Target: the 2Fe-2S ferredoxin from Cyanobacteriota.

Target sequence: MSEPASPSPGMPQRHLVMVCQNRSCLRSGSERVLEQFQQYSCPQRLISASGCMGQCGSGPMVRVFPEGIWYCRVRPQDVKDIVQQHLDQGQPIHRLLHPRFHPPQDAYSFPGHSS

Starting binder sequence: PYYIAELARRMREKGMSEEIIEIAVRFLEKVDKNGGNARAIAYFLMNMLEDDPADLERMVASMPP

A model of the two together, with the target as the first chain:
Amino acid sequence: MSEPASPSPGMPQRHLVMVCQNRSCLRSGSERVLEQFQQYSCPQRLISASGCMGQCGSGPMVRVFPEGIWYCRVRPQDVKDIVQQHLDQGQPIHRLLHPRFHPPQDAYSFPGHSS
Amino acid sequence: PYYIAELARRMREKGMSEEIIEIAVRFLEKVDKNGGNARAIAYFLMNMLEDDPADLERMVASMPP
Repeated sequence: MSEPASPSPGMPQRHLVMVCQNRSCLRSGSERVLEQFQQYSCPQRLISASGCMGQCGSGPMVRVFPEGIWYCRVRPQDVKDIVQQHLDQGQPIHRLLHPRFHPPQDAYSFPGHSS
Repeated sequence: PYYIAELARRMREKGMSEEIIEIAVRFLEKVDKNGGNARAIAYFLMNMLEDDPADLERMVASMPP
């Protein structure tokens, strides 16, 4: 017998957000991306600078846990969408997904993607 | 570093498997080697462990080797 998971109203999911500060990502503006994310720091999400995570040629790179998502080419103006849609509402930002790690038919790895 | 060992000790006290503990330790060691803030992450994970060990286990299970 399997039961659907009960909804957890008002329980925010905690996230770890890692923003690459390797030289290639810094040249693409990742310092400003990190600064924007840090405005949203709170007990439910830790924003951390990171060294090379691979793929810095597609920078600025951002990883989000626990989903294990790789965002690429993140601009400072994208940060609000990541926080509000992904971190607050559990809806990853499709346009920022790194295509090597998130091929087009892996949408099932994003909660609530069934509109 | 002492914060990695302390996280591992607390995870063990909560009954987490050695496999999960090793994933967390390896991840923090990698962050530390790459110039990241492994200390801040370790304390964040320790706070998660105190609040809900299942949430910590899910977070750690998502981490790459």

All structures and binding effects here are computed predictions, and experimental measurements could differ.

## Variant 1: M48→Q

Binder M48, in helix 3, rests against target R14. With glutamine there, predicted binding is weaker. Q48 only grazes target P66, the binder shifts, and its F27 leaves target L16 and F65. A nonpolar side chain probably suits the arginine's hydrocarbon stem better.

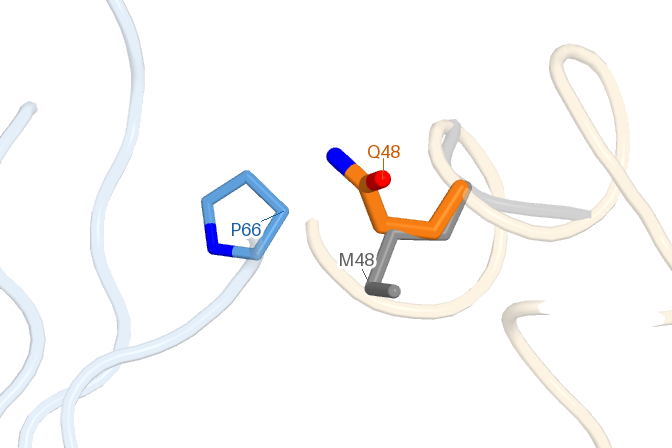
M48→Q near target P66, with the old binder overlaid on the new pose (old side chain gray, new orange, target residues blue). Here and below, any dashes link polar atoms that lie close in one sampled model; the text goes by what most predictions agree on, which may be fewer bonds.

## Variant 2: F27→G + G36→S + D51→L

In helix 2, F27 covers target L16, M18 and F65. Loop residue G36 brushes target A49, and D51 in helix 3 forms a salt bridge with target R14. The swaps bring a large predicted loss, and the binder cannot be placed reliably. Removing the ring, the charge pair or both may be responsible.

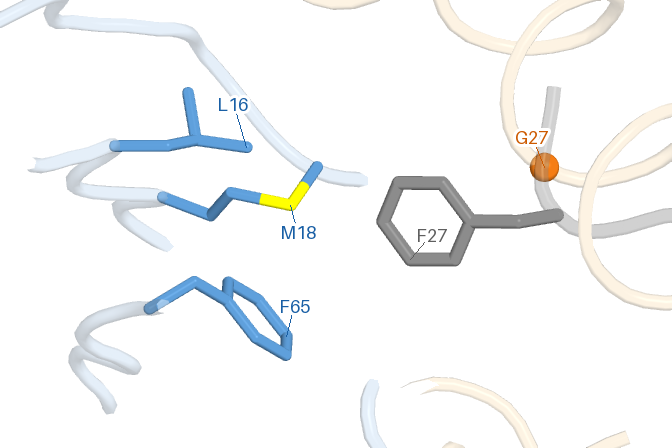
F27→G with target L16, M18 and F65.

## Variant 3: I41→W + M59→W + M63→Y

I41 in helix 3 sits on target strand residues L16, M18, L46 and S48. M59 in helix 4 meets target H15, L16, F65 and P66, and loop residue M63 also touches target F65. This variant is a far poorer predicted binder, with no dependable placement. Three bulky aromatics may overcrowd the interface.

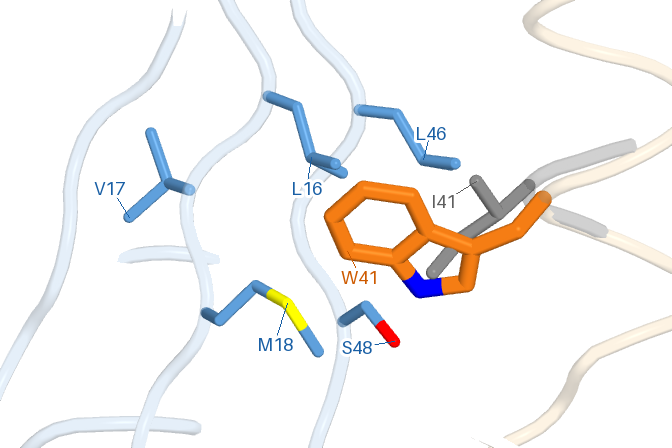
I41→W, overlaid on the parent's pose, with target L16, M18, L46 and S48.

## Variant 4: F27→Y

This swap adds a hydroxyl to the ring lying against target L16, M18 and F65. The variant is predicted to bind worse. Y27 retains only target F65, and binder I41 loses target S48, suggesting that the hydroxyl fits this nonpolar patch poorly.

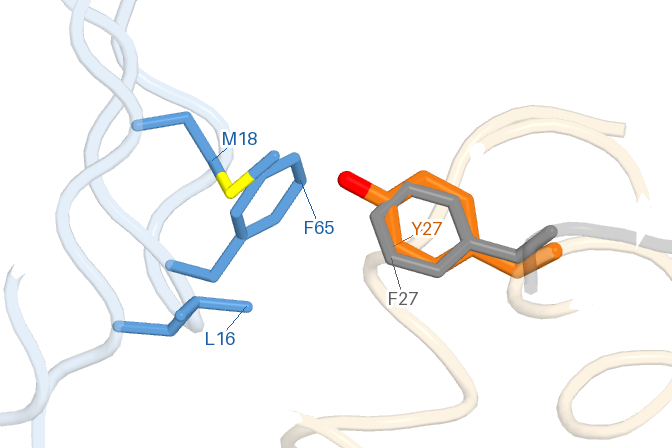
F27→Y beside target L16, M18 and F65.

## Variant 5: N34→S + M59→N

N34 in helix 2 skims target G51 and C52, while M59 contacts target H15, L16, F65 and P66. The result is a predicted loss. The binder shifts, with S34 and N59 hydrogen-bonding to the backbones of target G51 and P66, respectively. Binder F27 and I41 lose hydrophobic contacts, for which the new bonds apparently do not compensate.

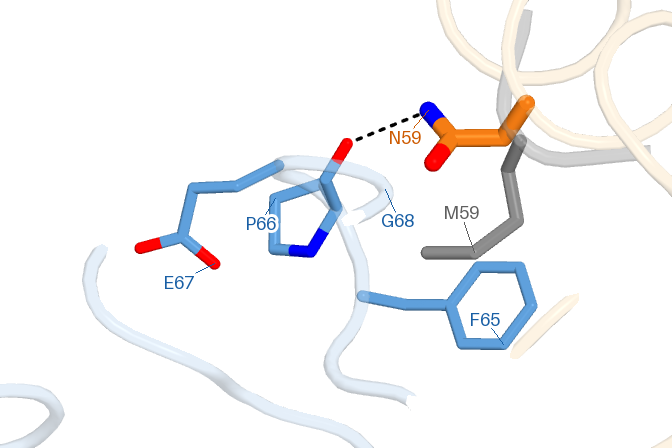
M59→N near target F65 and P66, with the old binder overlaid on the new pose.

## Variant 6: D55→Q

D55 in helix 4 makes only glancing contact with target R14. Predicted binding is stronger with glutamine, and this variant becomes the parent sequence. Q55 lies against target Q13 and R14, hydrogen-bonding to Q13 and to the backbones of P12 and R14. Its extra reach and its amide, which can donate hydrogen bonds, likely suit this loop.

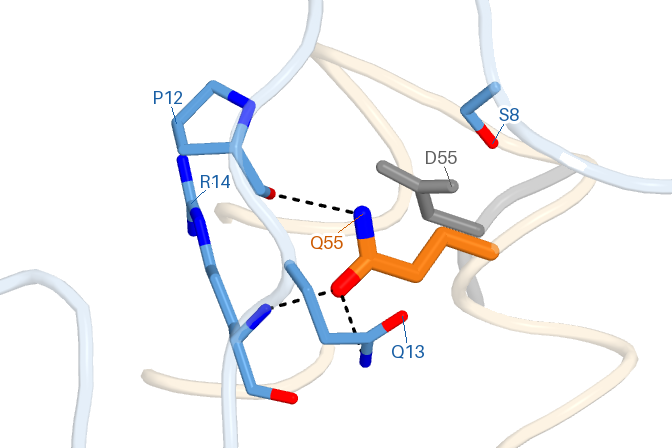
D55→Q with target P12, Q13 and R14.

## Variant 7: F27→V + N37→Q + F44→I

In the parent, F27 touches target L16 and F65, and loop residue N37 grazes target S48. F44 in helix 3 spans target R14, H15, Q44, R45 and L46. By the model, the variant is far less likely to bind. No reliable complex emerges, perhaps because smaller, branched side chains cannot cover the same surface as the rings.

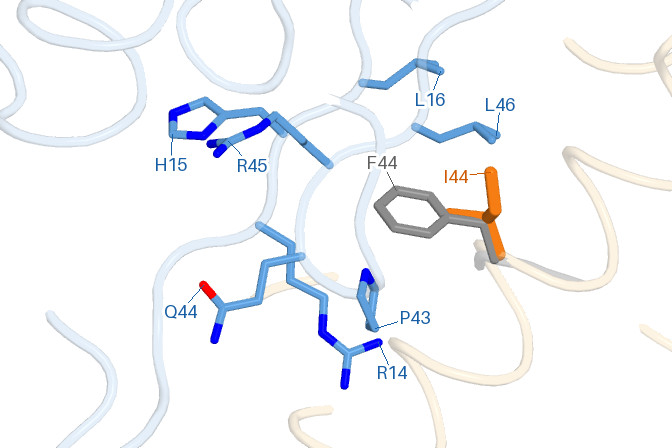
F44→I, overlaid on the parent's pose, with target R14 to L16 and P43 to L46.

## Variant 8: I41→F + N47→T

I41 contacts target L16, L46 and S48, whereas N47, also in helix 3, has no consistent partner. Predicted binding is much weaker, and the binder's position is uncertain. Crowding by F41 is the likelier cause, although the swaps are not tested separately.

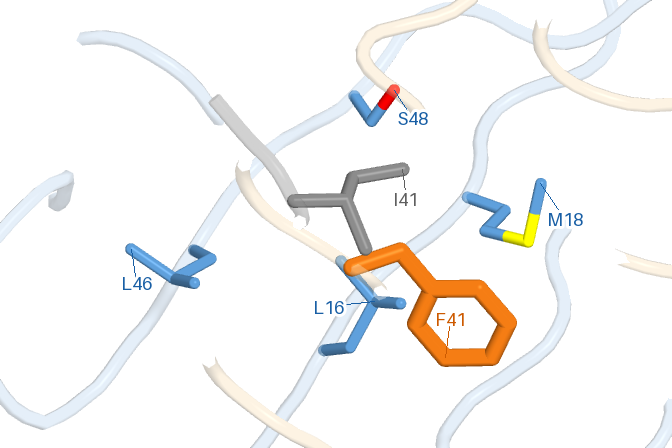
I41→F among target L16, M18, L46 and S48.

## Variant 9: P1→S + N47→D + M48→I

Neither the terminal P1 nor N47 steadily touches the target, while M48 leans on target R14. Together the swaps give a predicted gain and are carried forward. I48 keeps that contact, D47 lightly touches the same arginine, and S1 remains free. Target L16 gains binder F44 as a partner and loses M59. Nonpolar packing plus a negative charge near the arginine may help, but no single swap can be credited.

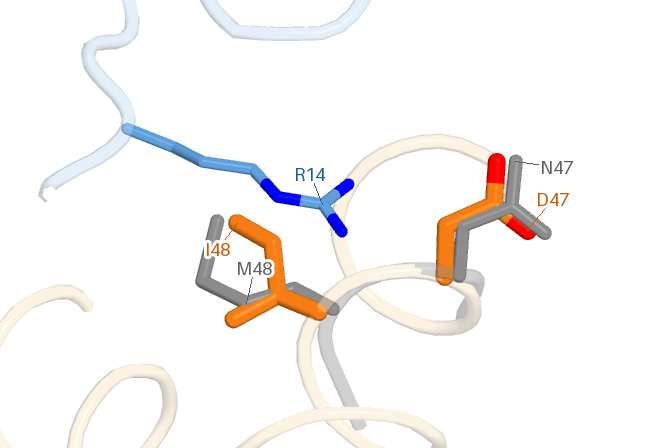
M48→I + N47→D beside target R14.

## Variant 10: D32→A + S62→G

D32 in helix 2 has no stable target contact. S62 in helix 4 touches target P66 and hydrogen-bonds to its backbone. The variant is a better predicted binder and becomes the parent sequence. G62 only skims target R63, F65, P66 and G68. Binder D52 gains target M11, while binder P64 leaves target F65. These contacts do not readily explain the improvement.

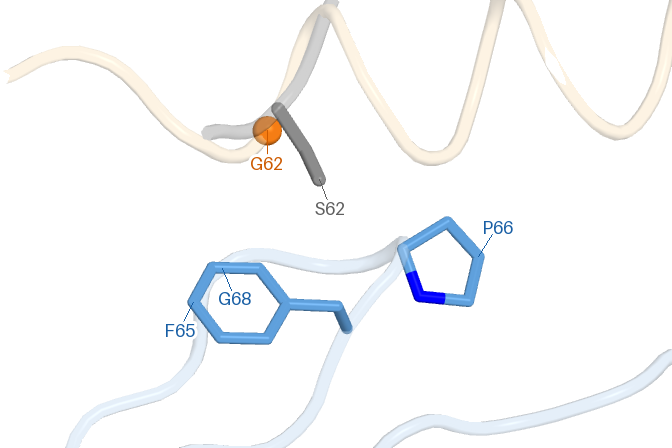
S62→G near target F65, P66 and G68.

## Variant 11: F27→S + F44→H + M63→V

F27 covers target L16, M18 and F65, the last shared with binder M63. F44 spans target R14 to L16 and Q44 to L46. A large predicted loss follows. H44 keeps much of the packing and hydrogen-bonds to the backbone of target H15, but S27 and V63 disengage, and binder Q55 loses bonds to target P12 and Q13. Reduced hydrophobic coverage is a plausible cause.

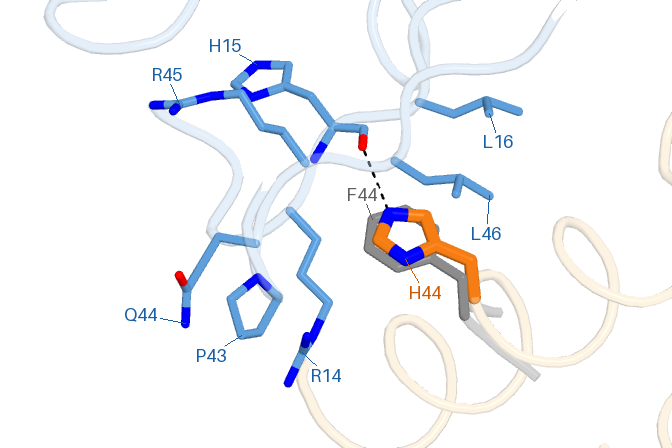
F44→H with target R14 to L16 and P43 to L46.

## Variant 12: Q55→R

Q55 hydrogen-bonds to the target loop at P12, Q13 and R14. With arginine, the design is predicted to bind far worse. The binder shifts, R55 lies against target P66, and binder F27, F44 and I48 lose contacts, although D47 gains a salt bridge with target R14. A longer, positive side chain seems unable to reproduce the amide's bonding.

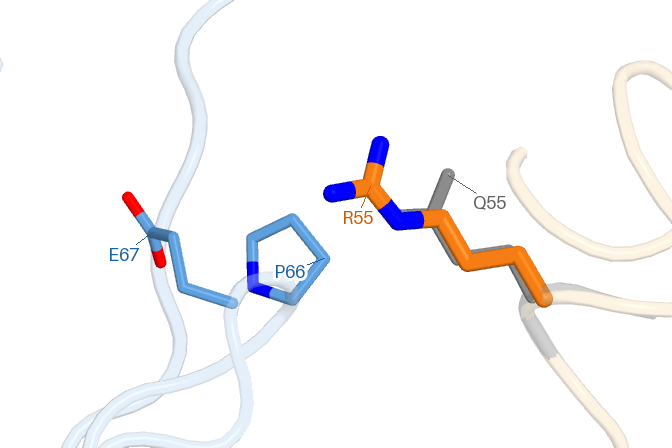
Q55→R near target P66 and E67, with the old binder overlaid on the new pose.

## Variant 13: F27→D + F44→L + R58→E

F27 rests on target L16, M18 and F65, and F44 bridges the target segments around H15 and R45. R58 in helix 4 brushes target Q13 and P66. Predicted binding is far weaker, with no convincing arrangement of the complex. Placing aspartate's charge against a hydrophobic patch is probably costly, and the other swaps may contribute.

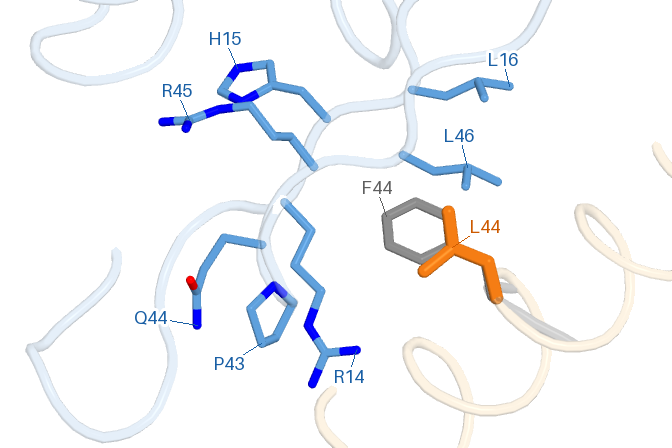
F44→L, overlaid on the parent's pose, with target R14 to L16 and P43 to L46.

## Variant 14: I41→K

I41 nestles among target L16, M18, L46 and S48. This swap alone causes a large predicted loss and leaves the binder's placement unresolved. Lysine would likely bury a charge among mostly nonpolar side chains.

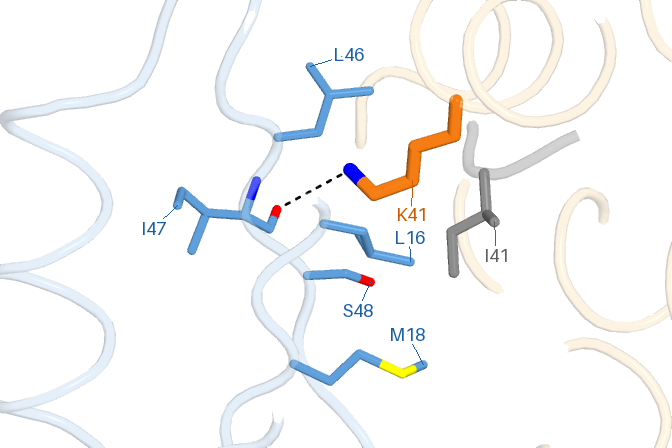
I41→K among target L16, M18, L46 and S48.

## Variant 15: I48→D + D52→Q + G62→V

I48 contacts target R14, loop residue D52 meets target M11, and G62 grazes target R63, F65, P66 and G68. The model makes this variant much less likely to bind and finds no trustworthy complex. Aspartate may sacrifice nonpolar packing despite complementing the arginine's charge, and valine may crowd the target near P66.

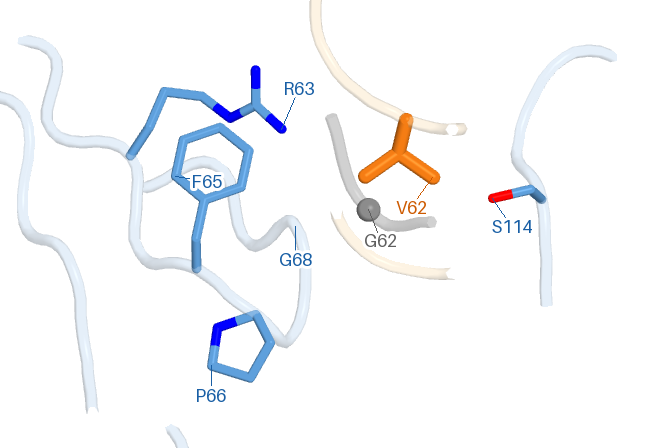
G62→V with target R63, F65, P66 and G68.

## Variant 16: F44→I + M59→Y

F44 lies across target R14 to L16 and Q44 to L46, and M59 touches target H15, F65 and P66. The pair yields a much poorer predicted binder whose position is unclear. Isoleucine may underfill one site while the rigid tyrosine overfills the other.

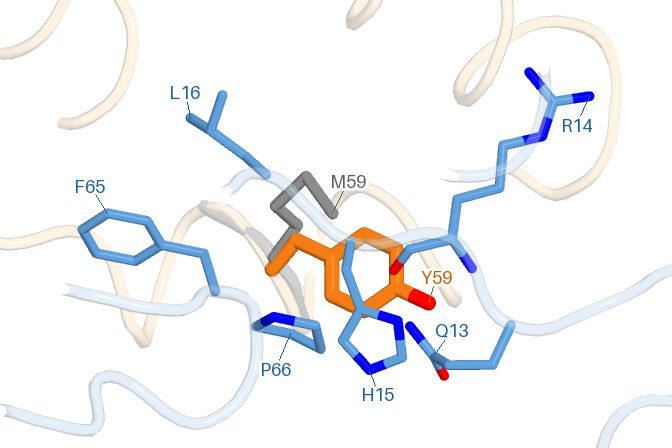
M59→Y, overlaid on the parent's pose, with target H15, L16, F65 and P66.

## Variant 17: F44→K + I48→V

F44 and I48 both touch target R14, with the ring also reaching target H15, L16 and Q44 to L46. The variant is predicted to bind much worse. V48 keeps its contact, but K44 retains only target L46, and packing by binder I41 and M59 changes. Loss of the ring's broad coverage is the likelier explanation.

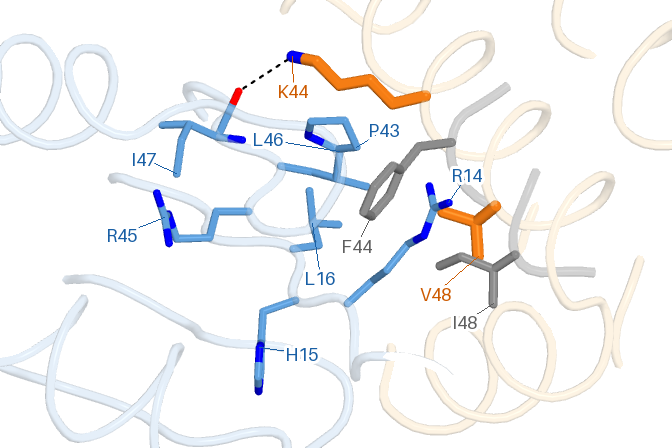
F44→K + I48→V with target R14, H15, L16, R45 and L46.

## Final design and target preferences

Variant 10 is the best design and is predicted to bind far better than the start. It carries P1→S + D32→A + N47→D + M48→I + D55→Q + S62→G.

Final binder sequence: SYYIAELARRMREKGMSEEIIEIAVRFLEKVAKNGGNARAIAYFLMDILEDDPAQLERMVAGMPP

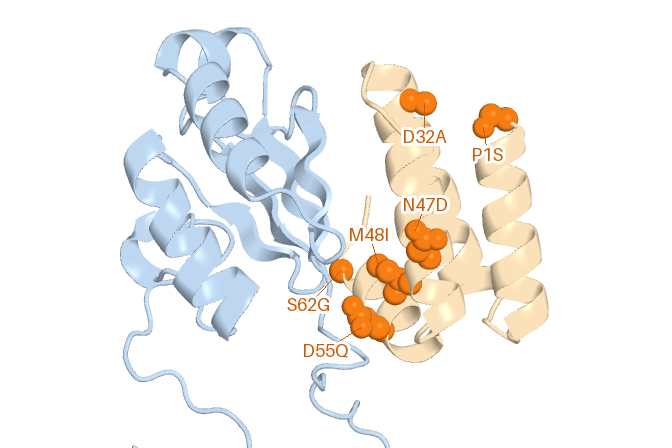
The final complex, with the target pale blue, the binder pale orange and side chains that differ from the start as orange spheres.

The predictions favor a hydrophobic binder face against the target's strands around L16, M18, L46 and F65. On the binder, that means phenylalanine at 27 and 44, isoleucine at 41, and flexible methionines at 59 and 63. Single swaps support the choices at 27 and 41, while the evidence for the others comes from combinations.

At the target loop from P12 to R14, the predictions favor a hydrogen-bonding glutamine at binder position 55, the only predicted gain traced to one swap. They also favor a nonpolar side chain at binder position 48 against target R14, with binder D51 retaining its salt bridge to that arginine.

The changes to avoid, by the model, are polar or charged groups at binder positions 27, 41 and 48, and arginine at 55. Combined swaps also argue, less directly, against replacing F44 or putting bulky aromatics at 41 and 59. New hydrogen bonds or salt bridges do not rescue predicted binding in variants where binder position 27 loses its hydrophobic packing.